Engineer: A histidine flanked by arginines marks this site on bacterial S-adenosylhomocysteine hydrolase. The binder is a 94-residue minibinder.

Target: MIRSVTMRRGEIVLRSDFEQMGSQSQISRIFSDFVKEGRLVRLGHGVFAKARISSLTGKPVPREPLEVLAEETLRRLHIDAQPGQAQRDYASGKSTQVPVQSTFNTGCRRISRKLILGNHTIRYENNYRARS

Starting binder: SPKPPFIFDFTLADLNDPEDLKEVKENIDNQAKDAEEYIKEAKKKGGGKKEVKEGKKEVKKAISILNTGLKKNKDPKNRKIIIKMIKRLQKVLN

Backbone model:
Amino acid sequence: MIRSVTMRRGEIVLRSDFEQMGSQSQISRIFSDFVKEGRLVRLGHGVFAKARISSLTGKPVPREPLEVLAEETLRRLHIDAQPGQAQRDYASGKSTQVPVQSTFNTGCRRISRKLILGNHTIRYENNYRARS
Amino acid sequence: SPKPPFIFDFTLADLNDPEDLKEVKENIDNQAKDAEEYIKEAKKKGGGKKEVKEGKKEVKKAISILNTGLKKNKDPKNRKIIIKMIKRLQKVLN
């Protein structure tokens, strides 16, 4: 089980990937130990990122930015998402204003999953109009 | 075919970790409001039977996972939280 966490492709490790490999309390303990050891950083419920110790701060940090980690997370969870409107406008040249927040457009679905790293959070926008 | 705009985004594994359980409850509370609104609006519209059926199906799936988690969880505090989530979602179906 421990070796499986580090040998999986990608930067995101989901708790649900391991639900068949042991008791729920064993799995919870292993993930908690990996977080305590700085091998994983918790981003939200059941979602972890592979980590390294920062040579600058001495604290565990993910190996990719939160936006990259969030894209992998949403894809792995089968949540269709693309960069938010501000990110797309900047990339296409419609706007010269650099987006300050990481936003994903989730189409016709409203997503409330929290993905947090320190003071950084992922935000969501959608196109659903139930009240119109 | 349209999918409901809400997702009960958790797994059985998430119900046994105290930090995960807290966040799952927040997700359930938020999505239950959206589910109630979606189903009520679909009932008012002519031809909304498909949307009502699909919305209730998503709620029932979440309740099924919560019931399984309740059977497996022995901690009284966690069991209380899971029961609250089940009751919240059952209200959506009424």

Analyst: All structures here, and all verdicts on binding, are computed rather than measured. Each design is built on and compared with the template, meaning the best design so far. The starting binder meets the target through its N-terminal loop, helix 1, a connecting loop and helix 2.

Engineer: I'm thinking about P5D/D20S for the binder. Worth it?

Analyst: Probably not; binding is predicted to fall sharply. Binder P5, in the N-terminal loop, rests against target Y128 and shares a backbone hydrogen bond with R110. Binder D20, on helix 2, forms salt bridges with target R15 and R42 and lies against H45. The variant has no reliable pose, and the effects of its mutations can't be separated.

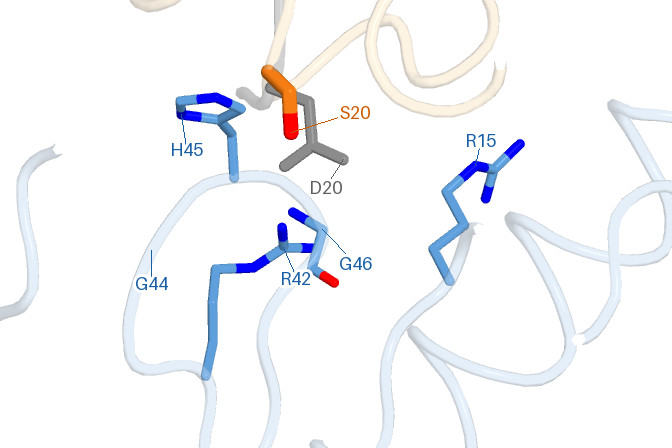
Binder D20S near target R15, R42 and H45, with the old side chain gray, the new one orange and target residues blue. Each close-up shows one of several predicted models, with close polar atoms joined by dashes; some don't hold up in repeat predictions, and the text doesn't count them.

Engineer: Does the D14V/D20N variant enhance binding?

Analyst: No, it greatly reduces predicted binding. Binder D14, on helix 1, only grazes target R15, H45 and G46. Asparagine at 20 keeps aspartate's shape but lacks the charge that pairs with the arginines. That makes D20N the likelier cause, though the mutations come together and the new contacts are uncertain.

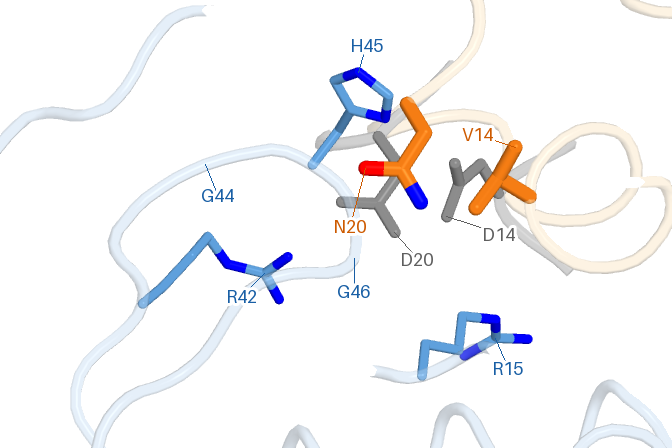
Binder D14V/D20N near target R15, R42, H45 and G46.

Engineer: What happens to affinity when A13K/E23Q is introduced?

Analyst: Predicted affinity falls. Binder A13, on helix 1, sits against target R15 and E19. Binder E23, on helix 2, pairs with target R42 and hydrogen-bonds to the backbone of H45. Adding a positive charge and removing a negative one could each hurt beside arginines, but there is no dependable pose to check.

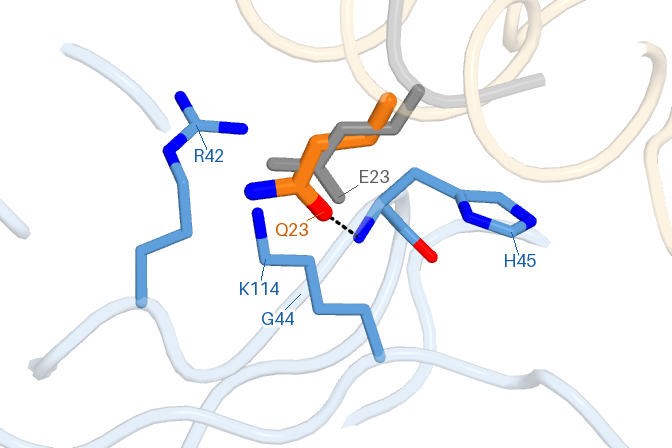
Binder E23Q with target R42, H45 and K114.

Engineer: Say we put D9H into the binder. Gain, loss or no real change?

Analyst: A predicted loss. Binder D9, in the N-terminal loop, makes a salt bridge with target R113 while its backbone hydrogen-bonds to H45. Histidine is bulkier and mostly neutral, so it presumably gives up the salt bridge, although the variant can't be placed with confidence.

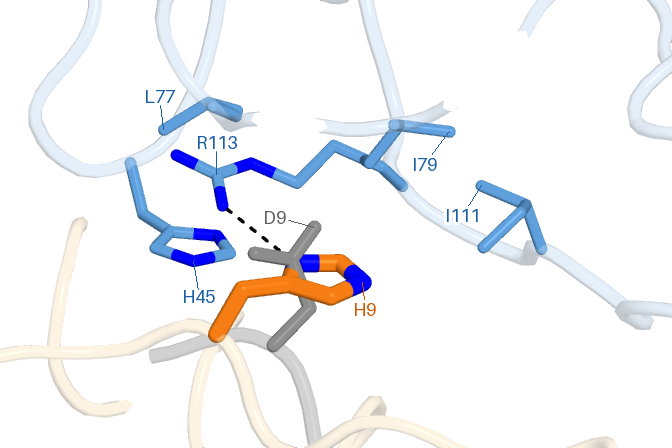
Binder D9H with target H45, I111 and R113.

Engineer: Rank D20A against the template. Which binds more strongly?

Analyst: The template, by a wide predicted margin. This design isolates position 20: removing its carboxylate is enough to leave the binder without a convincing pose. Alanine, serine and asparagine all lack the charge to bridge target R15 and R42, which plausibly links the results involving this position.

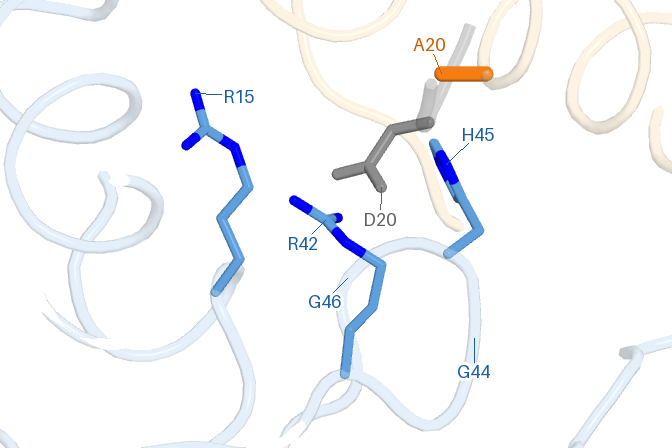
Binder D20A with target R15, R42 and H45.

Engineer: Can you tell me whether D17N damages the interface?

Analyst: Binding is expected to hold. Binder D17, in the connecting loop, has a salt bridge with target R15 and a hydrogen bond to S28, whereas asparagine merely brushes S28. Binder D20 also loses its hydrogen bond to target G46. However, binder D14 picks up R15 and binder T11 hydrogen-bonds to target E19, which may compensate. The template keeps D17.

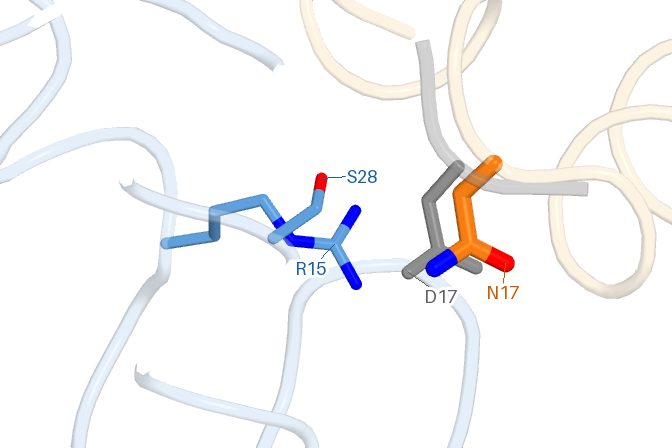
Binder D17N beside target R15 and S28.

Engineer: Is E37Y worth making?

Analyst: Not for binding; no change is expected, so E37 stays. This helix 2 glutamate pairs with target R110, while tyrosine only skims target Y128 and R129. Binder D34 also pairs with R110, perhaps making the bridge from 37 dispensable.

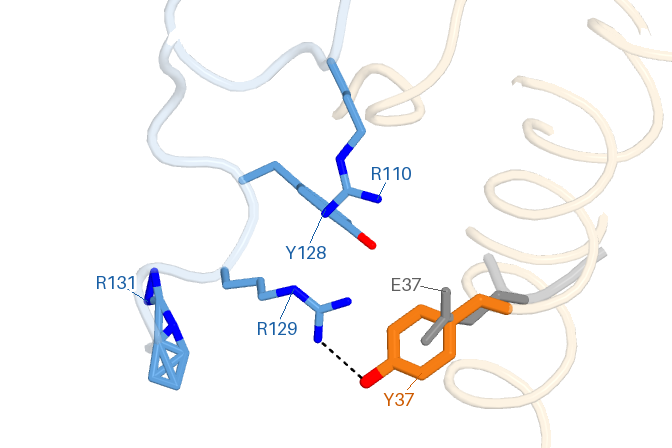
Binder E37Y with target R110, Y128 and R129.

Engineer: Does N27D enhance binding?

Analyst: Yes, the predicted gain is large, and this design becomes the template. Either side chain hydrogen-bonds from helix 2 to target S112, but aspartate adds negative charge near target R113. Elsewhere, binder D14 gains a hydrogen bond to target H45 and binder N30 settles against S112, while the hydrogen bonds from binder D9 to H45 and binder D17 to target S28 disappear. Those exchanges hardly explain the size of the effect; attraction to a basic surface is a reasonable inference.

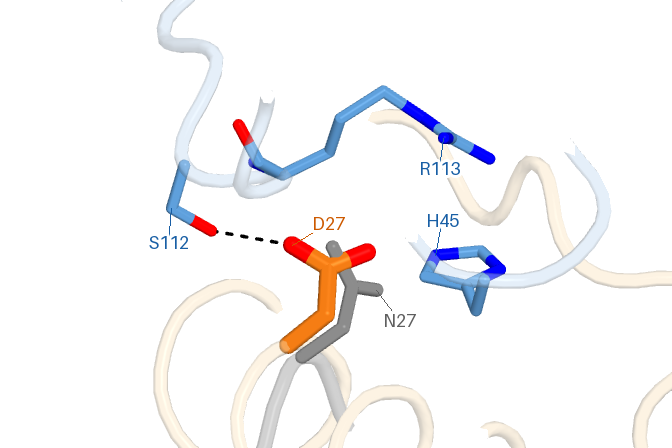
Binder N27D with target H45, S112 and R113.

Engineer: What happens to affinity with E23D/K72E?

Analyst: Modelled affinity rises, and both mutations join the template. The shorter acid at 23 gives up the hydrogen bond to the backbone of target H45, but now pairs with target K114 as well as R42. Binder position 72, on helix 3, has no consistent target contact before or after, though reversing its charge could help at a distance. Neither mutation can be credited alone.

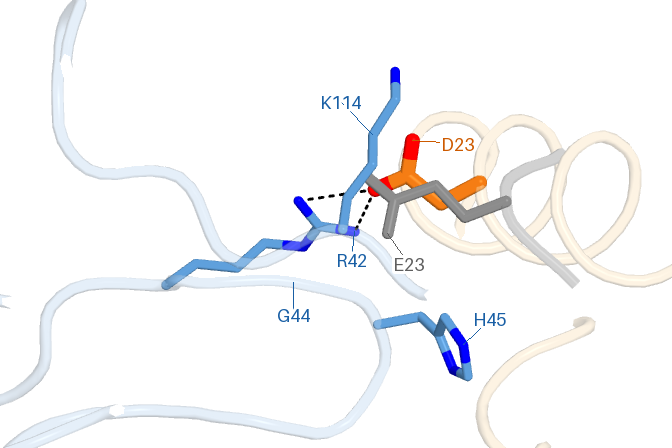
Binder E23D with target R42, H45 and K114.

Engineer: Suppose we make Q31N. Gain, loss or no real change?

Analyst: A loss is predicted, so Q31 stays. From helix 2, glutamine hydrogen-bonds to target S112 and the backbone of R110. Asparagine offers the same amide one methylene shorter and scarcely reaches either. Binder D27 also loses contact with target R113. Reach seems to matter here.

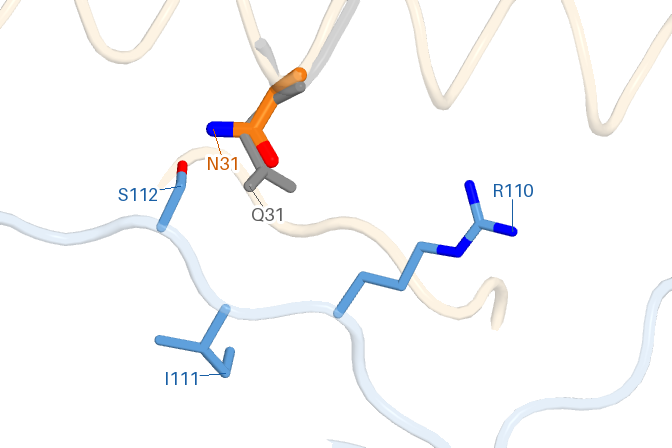
Binder Q31N with target R110, I111 and S112.

Engineer: Which binds more strongly, L12P or the template?

Analyst: The variant is predicted to be stronger and becomes the template. Binder L12, on helix 1, leans on target Q24. Proline keeps that packing and adds a hydrogen bond to Q24 through its backbone. Binder N16 gains a hydrogen bond to Q24 and contact with target S28, although binder D14 and D23 loosen their hold on target H45, and binder D27 loses a hydrogen bond to the backbone of target R113. Proline restricts the backbone and often suits a helix's first turn, so it may steady this segment.

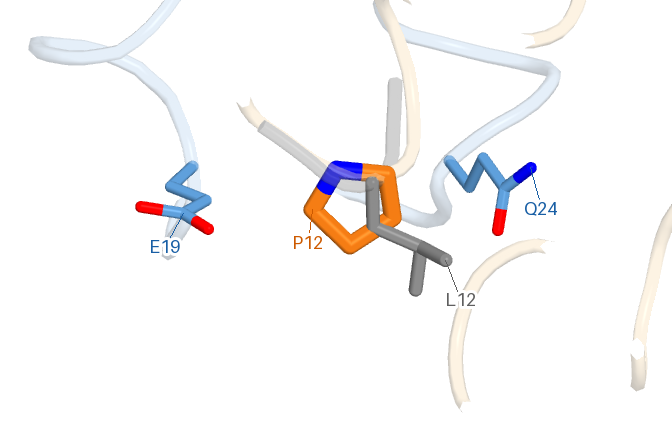
Binder L12P beside target E19 and Q24.

Engineer: Would I7V damage the interface?

Analyst: No, predicted binding holds, and the template is unchanged. Binder I7, in the N-terminal loop, nestles against target I79, R109 and I111. The smaller valine loses I79 but keeps the others, so either branched hydrophobic side chain seems adequate. Meanwhile, a hydrogen bond to target S112 passes from binder N30 to Q31.

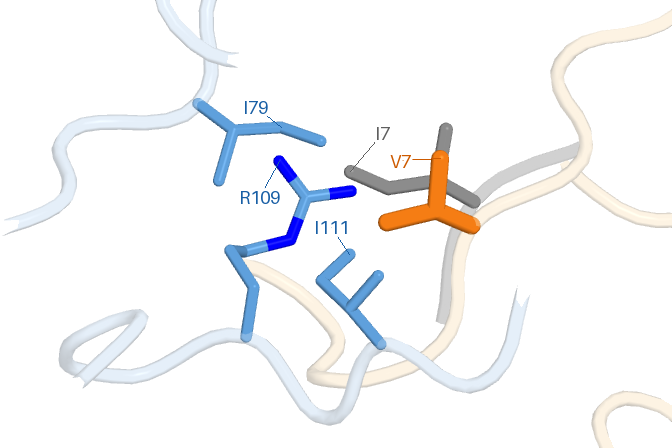
Binder I7V with target I79, R109 and I111.

Engineer: I'm considering A13E. Worth it?

Analyst: Probably not; binding is predicted to fall, so alanine stays. In this template it lies against target R15 and Q24. Glutamate also reaches target E19 and I27, with a backbone hydrogen bond to S28, but brings its negative charge close to that of E19. Contacts shift elsewhere too: binder D14 and D23 regain target H45, while binder D9 loses its hydrogen bond there. Repulsion may outweigh the extra packing. Since the design with lysine here also fares worse, albeit with another mutation, size may matter as well.

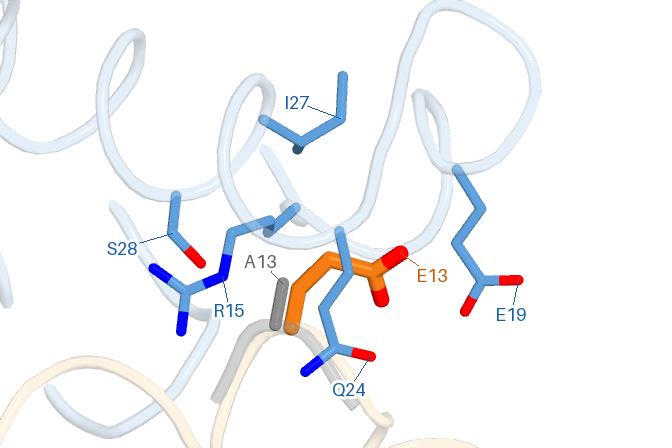
Binder A13E with target R15, E19, Q24, I27 and S28.

Engineer: Does K3P/T11S enhance binding?

Analyst: No, computed binding is about the same, and neither mutation is kept. Both lie in the N-terminal loop. Proline removes a positive charge beside target R109 and rests on C108 and R109. Serine retains threonine's contact with target S16 but loses target E19. Binder P12 and N16 lose hydrogen bonds to target Q24, while the backbones of binder T68 and D9 gain them to target Q24 and H45, respectively. The mutations could be neutral or could cancel.

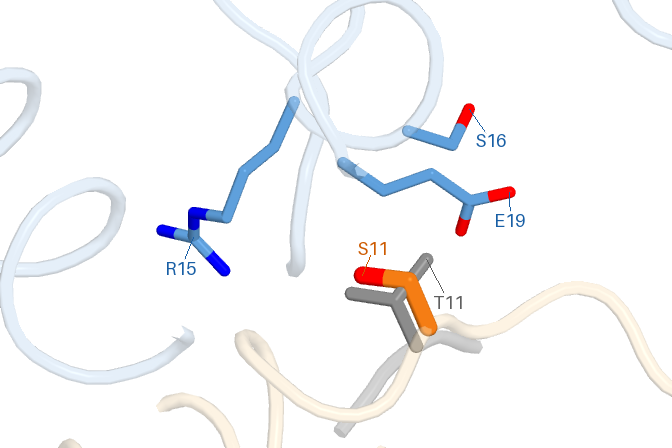
Binder T11S with target R15, S16 and E19.

Engineer: What does E37M do to affinity?

Analyst: Predicted affinity holds steady, and the template stands. Methionine gives up the salt bridge with target R110 and only grazes A130, while binder I7 slips away from target I79 and R109. As with tyrosine, the charge at 37 looks optional.

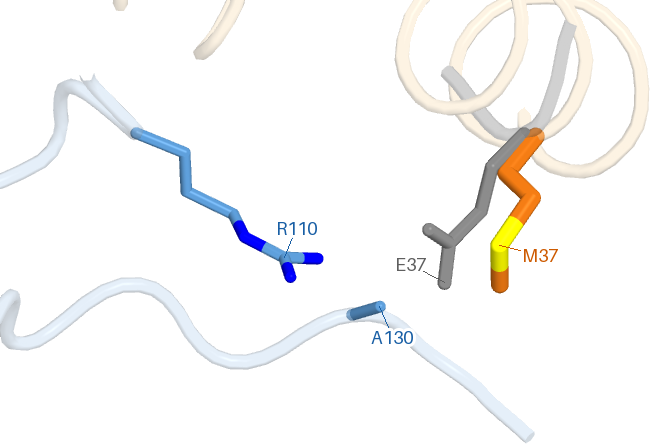
Binder E37M beside target R110 and A130.

Engineer: Say we introduce D20N alone. Gain, loss or no real change?

Analyst: A large predicted loss, so D20 stays. In the template it still bridges target R15 and R42 and lies against H45; with asparagine, no trustworthy pose emerges. The side chains are nearly the same size, which points to charge, and the acids added elsewhere apparently can't substitute.

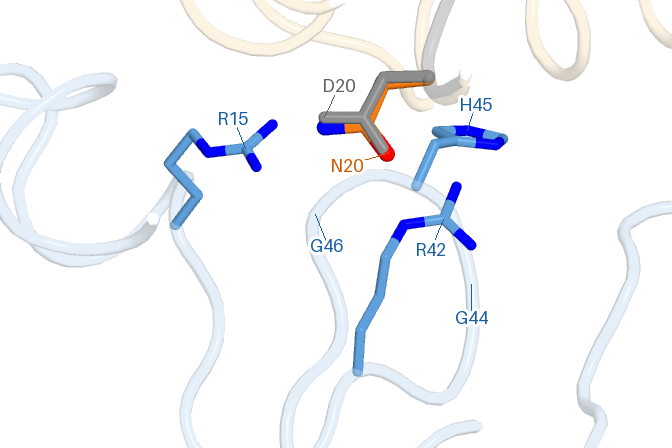
Binder D20N, laid onto the template's pose, with target R15, R42 and H45.

Engineer: Which design is best overall?

Analyst: The one carrying L12P/E23D/N27D/K72E, predicted to bind far better than the start.

Its sequence: SPKPPFIFDFTPADLNDPEDLKDVKEDIDNQAKDAEEYIKEAKKKGGGKKEVKEGKKEVKKAISILNTGLKENKDPKNRKIIIKMIKRLQKVLN

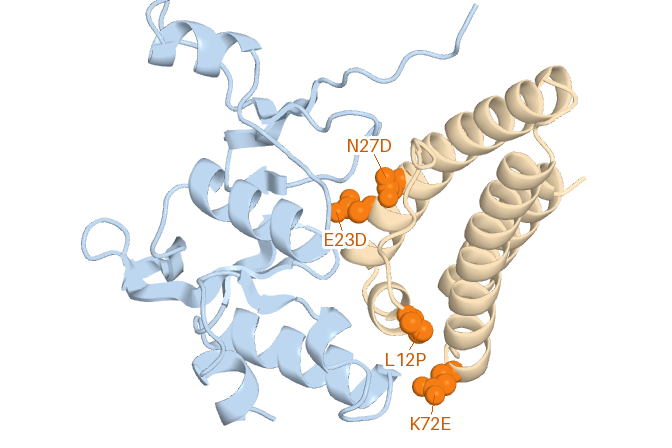
The final complex, with the target pale blue, the binder pale orange and the side chains of L12P/E23D/N27D/K72E as orange spheres.

Engineer: So what does this target want from a binder?

Analyst: The predictions favor well-placed acids along binder helix 2. The clearest cases are aspartate at 20, between target R15 and R42, and aspartate at 27, by target S112 and R113. Aspartate at 23, facing target R42 and K114, is favored in combination with glutamate at 72. Binder position 9 prefers aspartate to histidine, and 31 prefers glutamine's reach toward the backbone of target R110. On helix 1, proline at 12 and a small alanine at 13 suit the surface around target Q24.

Not every salt bridge appears necessary: binder positions 17 and 37 tolerate the neutral replacements tried, and 7 accepts isoleucine or valine. The predictions argue against shortening Q31, placing a larger, charged side chain at 13, removing the acid at 9 and, above all, neutralizing D20.